Designing a minibinder against ribosomal silencing factor RsfS

The target is ribosomal silencing factor RsfS from a Lentisphaerota bacterium.

Target sequence: MRLWNPRRFAAGNPAGRKGATIKPAVLLKKMRAALADRKAEDMLAFDVRRVSDITDYVLLASAGSTPHLRALTEEMERVLEEQGVRQYRISGEPSTGWVVVDCLDVVAHLMLEDKRKYYALEELWERAPRVR

Starting minibinder: MSKMKEGLKLLEKLKKEGKSNKEIFKALVNFFEGITAEEFIEKYGDEYEGPASIVIYEALDQYNR

Predicted starting complex, target first:
Amino acid sequence: MRLWNPRRFAAGNPAGRKGATIKPAVLLKKMRAALADRKAEDMLAFDVRRVSDITDYVLLASAGSTPHLRALTEEMERVLEEQGVRQYRISGEPSTGWVVVDCLDVVAHLMLEDKRKYYALEELWERAPRVR
Amino acid sequence: MSKMKEGLKLLEKLKKEGKSNKEIFKALVNFFEGITAEEFIEKYGDEYEGPASIVIYEALDQYNR
């Protein structure tokens, strides 16, 4: 299995297709709203556009159980498909307690509470503005 | 053993030793020889080992600047 860099994918697309592409901030809002609807916990969003070469926004959310994490993951897939986002990858598995949804403009870490506390990933983006 | 697996083992070793995230991410940057996040994908993208591999990628993006 290969690490995926969505920005390369965009750079290699010669089609230059016309049509609506959801703005990254709007996609982030829809993802956050869907997670909130599904009772995701301890959500944090970071605007990393000025400090990252790999994405525009980072989203962290906690789940209370493996079934809850699975439901959050499925909801993210539903939102991405509904918005016509075709370039995304799901990494990890709900059974491991950690899933990453990588969709170019947003990288979302969905984690069980114990994984969330163990890794404390928000420390990576202390220099970035929080998205309200 | 791949360099990706070694990097992941380093991350866990330092976590178990109680090192701060700052210390861990800097150690990972040094372990991967200070390459950019873009170079990391080019060189190690085929060695993916789950979500923690993405953390190394993010660490290179944030601590190699």
């Amino acid at each position: 299995m290969r690490l995926w860099n969505p920005r390369r994918f965009a750079a290699g697309n010669p089609a230059g297709r016309k049509g609506a592409t959801i703005k990254p901030a709007v996609l982030l809002k829809k993802m956050r709203a869907a997670l909130a609807d599904r009772k995701a916990e301890d959500m944090l969003a970071f605007d990393v556009r000025r400090v990252s070469d790999i994405t525009d926004y980072v989203l962290l959310a906690s789940a209370g159980s493996t079934p809850h994490l699975r439901a959050l993951t499925e909801e993210m897939e539903r939102v991405l498909e509904e918005q016509g986002v075709r370039q995304y990858r799901i990494s990890g598995e709900p059974s491991t307690g950690w899933v990453v949804v990588d969709c170019l403009d947003v990288v979302a870490h969905l984690m069980l509470e114990d994984k969330r506390k163990y890794y404390a990933l928000e420390e990576l983006w202390e220099r970035a503005p929080r998205v309200r | 053993m791949s360099k990706m697996k070694e990097g992941l083992k380093l991350l866990e070793k330092l976590k178990k030793e109680g090192k701060s995230n700052k210390e861990i991410f800097k150690a990972l940057v040094n372990f991967f020889e200070g390459i950019t996040a873009e170079e990391f994908i080019e060189k190690y993208g085929d060695e993916y080992e789950g979500p923690a591999s993405i953390v190394i990628y993010e660490a290179l993006d944030q601590y190699n600047r």

Every structure and outcome here is a model's prediction, and none has been checked by experiment.

1. What does L11E + E42K + D46N + A52I do to the starting design? Computed binding goes down. Binder Glu42 and Asp46, on helix 3, lose their salt bridges to target Arg8 and Arg2, since neither lysine nor asparagine offers a negative charge. On helix 1, Glu11 only grazes the target's Tyr119, where leucine packed, and on helix 4, Ile52 rests on Tyr119 instead of Trp98. Any of these could contribute.

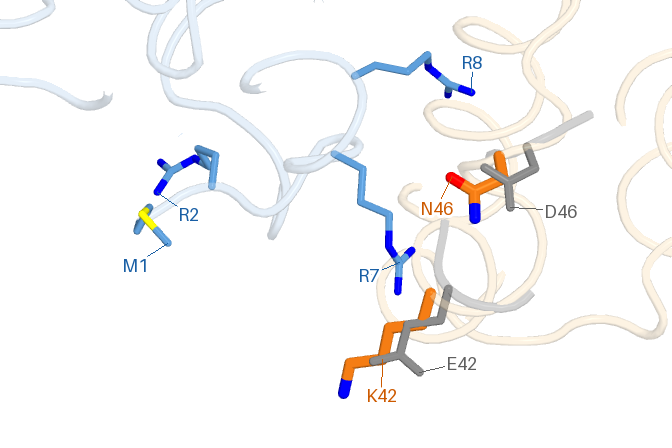
D46N and E42K near target Arg2 and Arg8, with old side chains in gray, new ones in orange and target residues in blue. These views use one predicted model apiece and draw its polar contacts as dashes; the text follows the consensus of the predictions, so the two can differ.

2. How does M4E + F25W + I41L + R65H fare? It brings a large predicted loss, and the model cannot place the binder reliably. Previously, binder Phe25 lay against target Leu124, Ile41 against Leu3 and Asn5, and Arg65 formed a salt bridge with Asp53. A shorter, mostly neutral histidine would probably forfeit that bridge, but the cause cannot be traced.

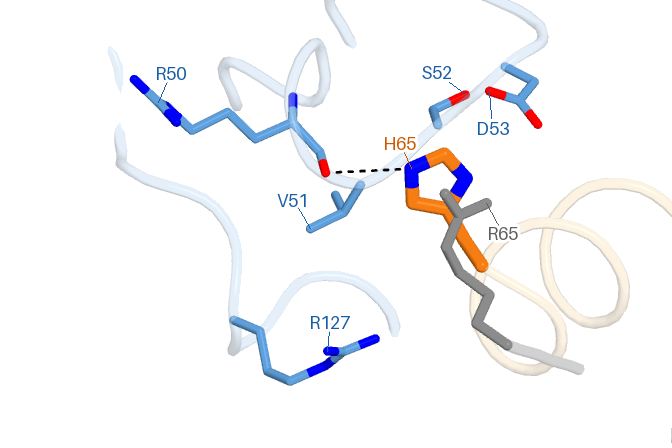
R65H, with target Val51, Ser52, Asp53 and Arg127.

3. What comes of A37V + E58F? The modelled interface deteriorates. Binder Val37 reaches target Ile54, and Phe58, on helix 4, packs among Ile54, Val58, Val107 and Trp125. However, phenylalanine cannot keep the hydrogen bond from Glu58 to target His109, which may matter more than the added packing.

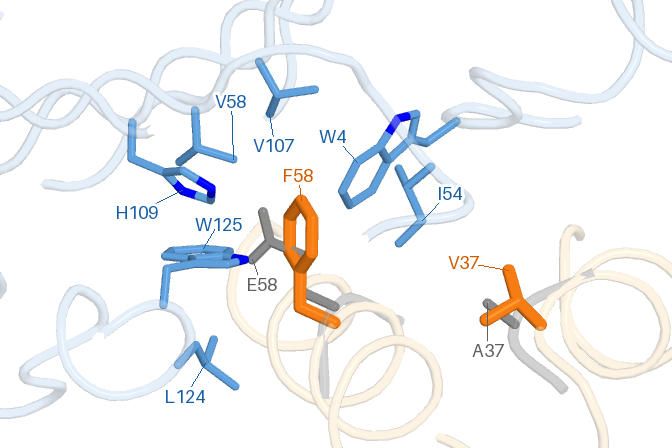
E58F and A37V, with target Ile54, Val58, Val107, His109 and Trp125.

4. Does N21P + Y57E make a difference? Computed binding stays about level, so the working design is unchanged. Proline cannot make the hydrogen bonds from binder Asn21, on helix 2, to target Glu123 and the backbone of Tyr119 and Ala120. Glu57 lies against target Trp4, whereas Tyr57 lay against Ile54. The binder shifts, and new hydrogen bonds from its Ser2 and Lys3 to target Glu123 and Tyr118 may compensate.

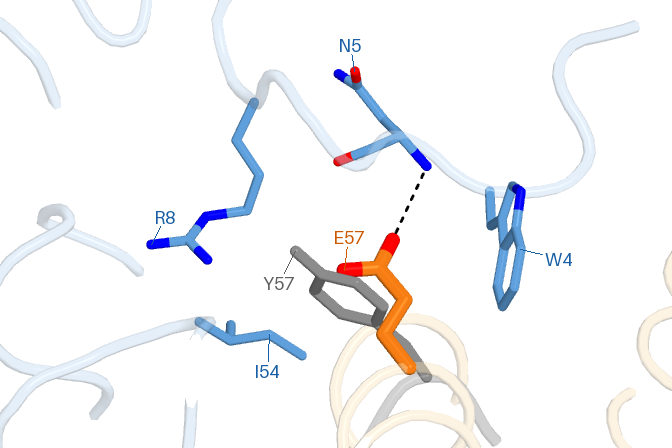
Y57E, with target Trp4, Asn5, Arg8 and Ile54.

5. What about F40L + E42L + E47A + P51M? The binder is far less likely to bind, by the model, and no dependable complex emerges. Binder Pro51 had nestled against target Gly92, Trp98 and Val100 at the start of helix 4, where a long, flexible methionine may fit poorly. Phe40's packing on target Leu3 and Glu42's bridge to Arg8 are also at stake, so no single swap can be blamed.

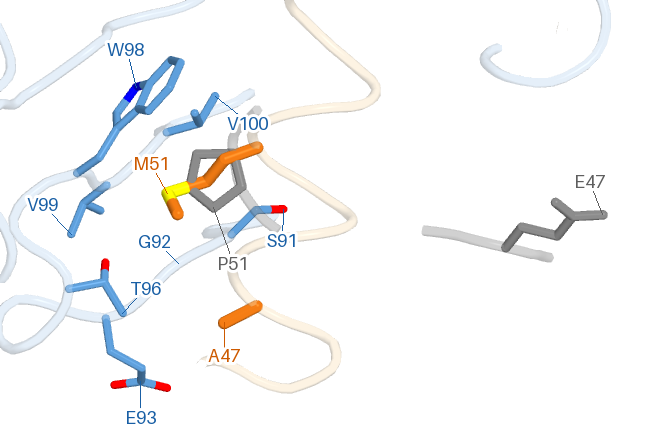
P51M and E47A, with target Ser91, Gly92, Trp98 and Val100.

6. Where does F25Y + Y48F lead? To a predicted gain, and this becomes the working design. Binder Tyr25 packs on target Leu124 as phenylalanine did. Loop residue Phe48 gives up Tyr48's hydrogen bond to target Ser91 and its packing on Ser91 and Met1 through Leu3, while helix 3 loses contacts with Leu3 and Asn5. These changes do not explain the gain, though they suggest that those contacts are dispensable.

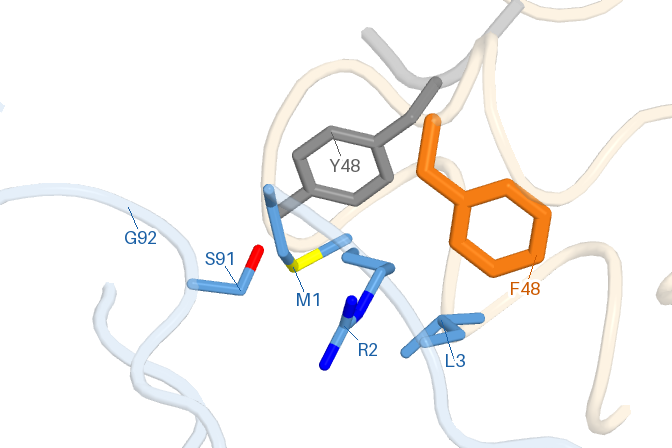
Y48F, with target Met1, Arg2, Leu3 and Ser91.

7. What is the effect of I56V + E58H, both on helix 4? Computed binding goes down. Binder His58 keeps glutamate's hydrogen bond to target His109 and its packing on Leu124 and Trp125. Position 56 has no lasting target contact either way, so the smaller valine might weaken the binder's own core. Binder Asn21 also loses its bond to the target's Ala120 backbone, but the contacts offer no clear cause.

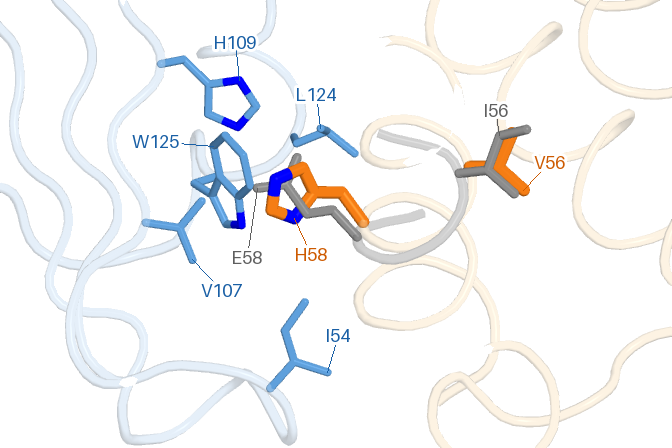
E58H and I56V, with target His109, Leu124 and Trp125.

8. How does the model respond to Y57L + Q62I? It predicts a loss. Binder Leu57 still packs on target Ile54, and Ile62 on Leu124 and Trp125. Isoleucine, though, has no amide to repeat Gln62's hydrogen bond to the target's Val51 backbone. That bond may help secure the end of helix 4.

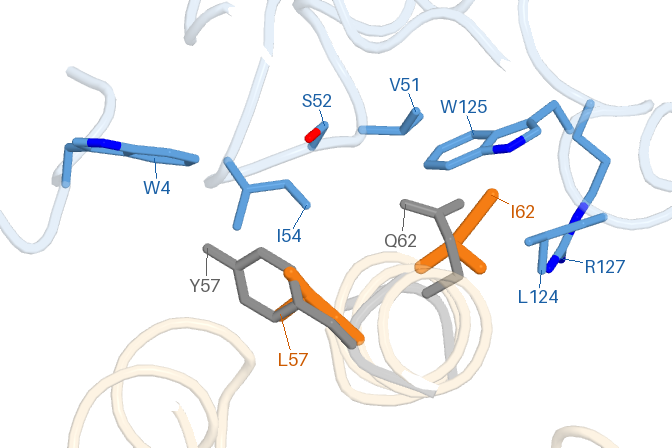
Q62I and Y57L, with target Val51, Ile54, Leu124 and Trp125.

9. What follows from L11M + K16Q + E42F + Q62N? The modelled interface deteriorates sharply. Binder Met11 still packs on target Tyr119, and neither Gln16 nor Phe42 settles on the target. Asn62, shorter than glutamine, bonds to the backbone of target Leu124 instead of Val51, suggesting that reach matters here. Binder Asn21 also loses its bonds to the Tyr119 and Ala120 backbone.

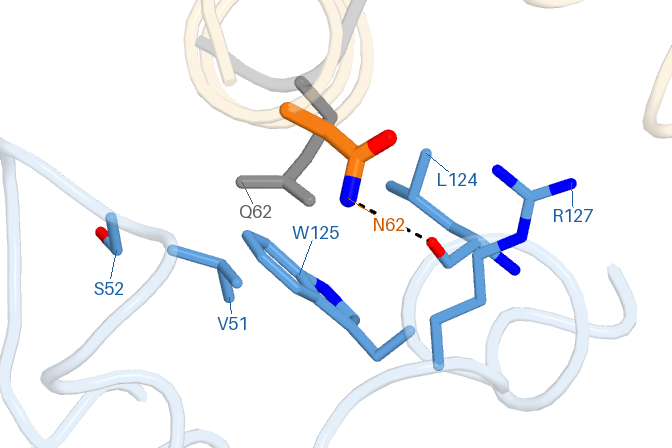
Q62N, with target Val51, Leu124 and Trp125.

10. What happens when E58H + Q62I are paired? The design is less likely to bind, by the model. Binder His58 again preserves glutamate's contacts. Ile62 packs on target Val51, Ser52 and Trp125 but lacks the bond to Val51, and binder Ala52 leaves target Trp98. Every replacement of Gln62 so far drops that bond and accompanies a predicted loss, though none is tested alone.

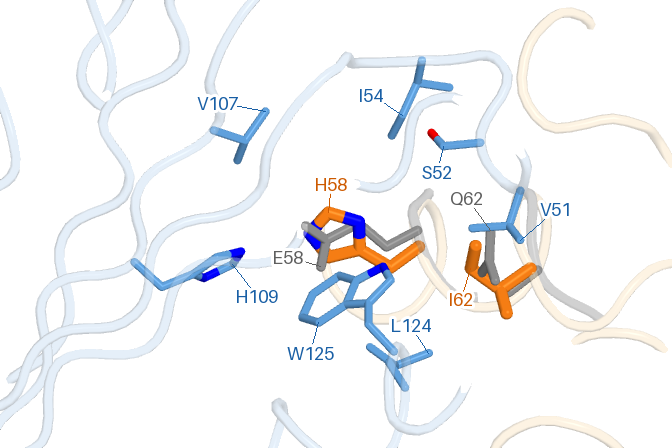
E58H and Q62I, with target Val51, Ser52, His109 and Trp125.

11. How does E42Y + G50Y turn out? Computed binding falls steeply. Position 42 stays without a stable target contact. In the loop before helix 4, binder Gly50 had made a backbone hydrogen bond to target Ser91; Tyr50 packs on Ser91 and Gly92 instead. The binder shifts, its Pro51 leaves Ser91, and its Asn21 loses its bonds to the target backbone. This close approach probably has little room for a ring.

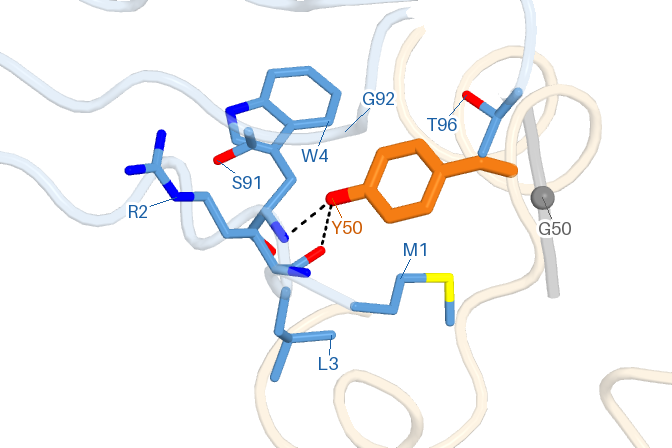
G50Y, with the old binder laid onto the new pose, near target Ser91 and Gly92.

12. What does L11F + K16F + N21S + V55L bring? A large predicted loss. Binder Phe11 adds packing on target Tyr118, Leu55 adds Tyr119, and Phe16 finds no partner. Ser21 merely brushes Ala120 and Glu123, without asparagine's hydrogen bonds. Their loss may contribute, but round 4 tolerates it in a shifted pose, so the bulkier side chains could also be responsible.

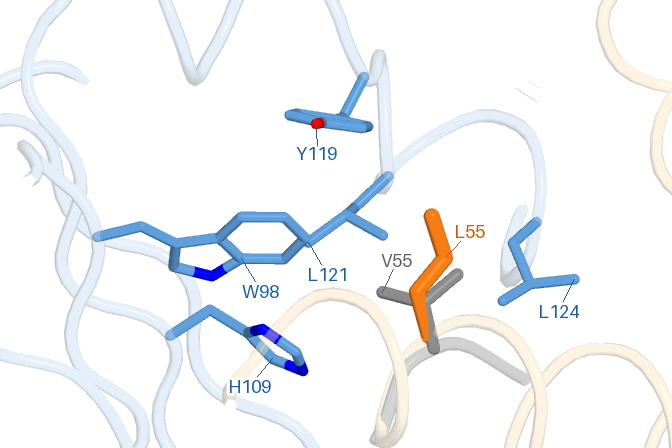
V55L, with target Trp98, Tyr119 and Leu121.

13. What is the result of I41V + D61Q? The design is much less likely to bind, by the model, which finds no convincing placement. Binder Ile41 had no persistent target contact, whereas Asp61, on helix 4, hydrogen-bonded to target Ser52 and the Asp53 backbone and packed on Ile54. Glutamine would remove a like-charge clash with Asp53 but may be too long for those bonds. An effect of Val41 on the binder's fold remains possible.

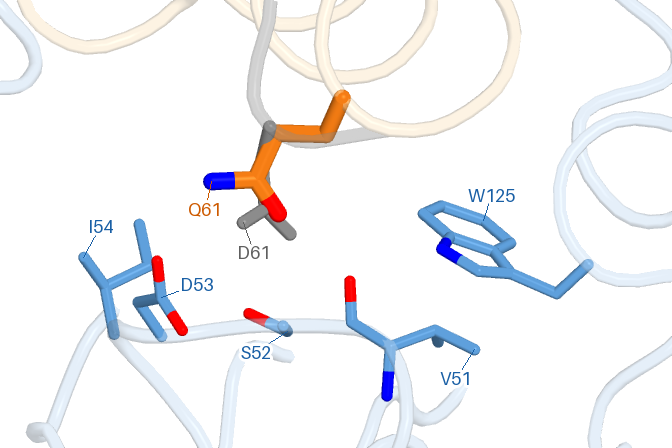
D61Q, with target Ser52, Asp53 and Ile54.

14. And A37Y + A52V? The modelled interface deteriorates markedly. Binder Tyr37 only skims target Arg8, and Val52 stays on Trp98 as alanine did. Elsewhere, binder Glu12 loses its hydrogen bond to target Tyr119, and Asn21 its bonds to the Tyr119 and Ala120 backbone. Extra bulk at either position may disturb how the helices sit.

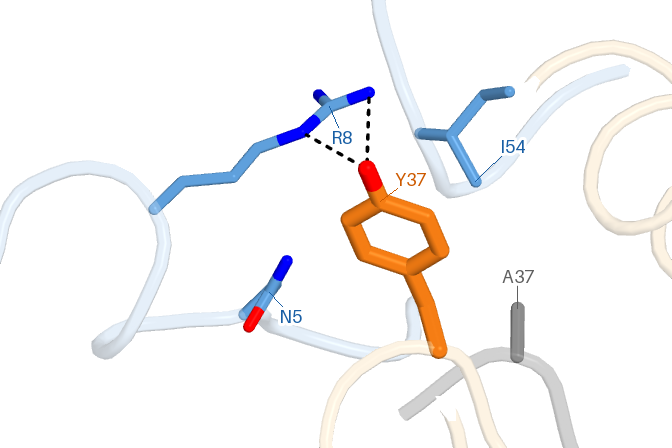
A37Y, with target Asn5, Arg8 and Ile54.

15. What does K16E + I41L + I54Y + E58H change? Computed binding goes up, and all four swaps enter the working design. On helix 4, binder Ile54 had packed only on target Val100; Tyr54 also covers Asp102 and Val107 and hydrogen-bonds to Asp102. A ring tipped with a hydroxyl suits this partly greasy, partly charged strand surface. Binder Leu41 picks up target Leu3, His58 keeps glutamate's contacts, and Glu16 remains marginal. Tyr54 is the likeliest contributor, although it is not isolated.

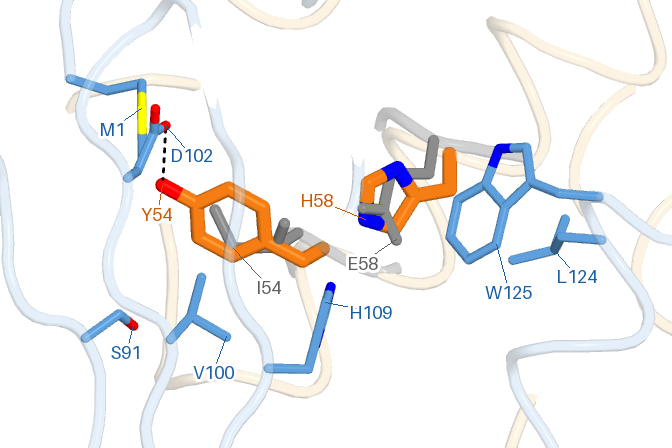
I54Y and E58H, with target Val100, Asp102, His109 and Trp125.

16. How does A37M + A52W + D61E + R65L compare? It gives a large predicted loss. Binder Met37 makes no lasting contact, and Trp52 lies on target Tyr119 instead of Trp98. Glu61 keeps aspartate's hydrogen bonds but no longer packs on target Ile54. Leu65 gives up arginine's salt bridge to Asp53 and its bond to the Val51 backbone. Binder Glu12 and Asn21 also lose bonds around target Tyr119, so the damage is probably shared.

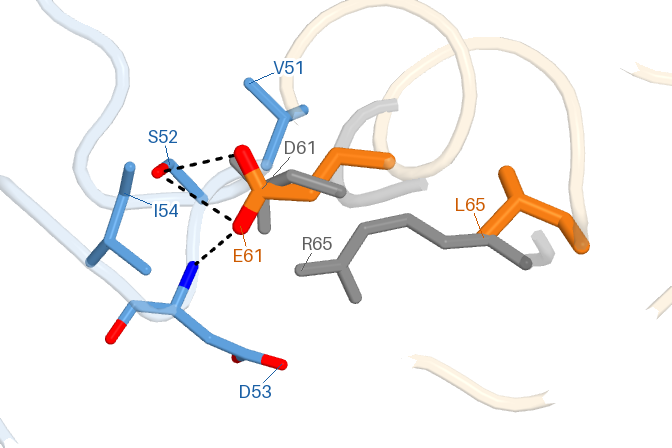
D61E and R65L, with target Val51, Ser52, Asp53 and Ile54.

The best design comes from round 15 and carries K16E + F25Y + I41L + Y48F + I54Y + E58H. Its modelled interface is confident, and by the model it is far more likely to bind than the starting design.

Final sequence: MSKMKEGLKLLEKLKEEGKSNKEIYKALVNFFEGITAEEFLEKYGDEFEGPASYVIYHALDQYNR

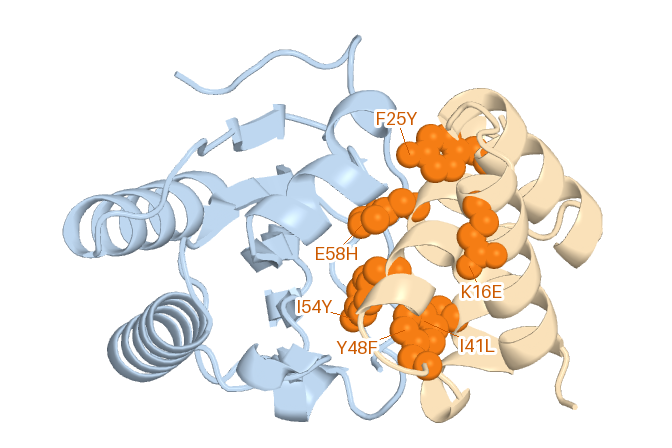
The whole final complex, with the target in pale blue, the binder in pale orange and the side chains that differ from the start as orange spheres.

What does this target want from a binder? Because the swaps come in groups, the answer for each position is an inference. The predictions favor an interface carried by binder helix 4, with compact residues at Gly50, Pro51, Ala52 and Val55 against the target's Ser91, Trp98 and Val100. They favor tyrosine at binder position 54 to reach target Asp102, and a polar residue at 58, histidine or glutamate, to bond with His109. Along the target's Val51 to Ile54 stretch, they favor binder Tyr57 for packing, Asp61 and Gln62 for hydrogen bonds, and Arg65 to pair with Asp53.

On the other flank, the favored design has binder Glu12, Lys15 and Asn21 hydrogen-bonding around target Tyr118 to Glu123, and Tyr25 and Tyr63 packing on Leu124. The predictions argue against adding bulk at binder positions 37, 50, 51 and 52, altering side-chain length at 61 and 62, and trading the polar contacts at 58, 62 and 65 for hydrophobic side chains.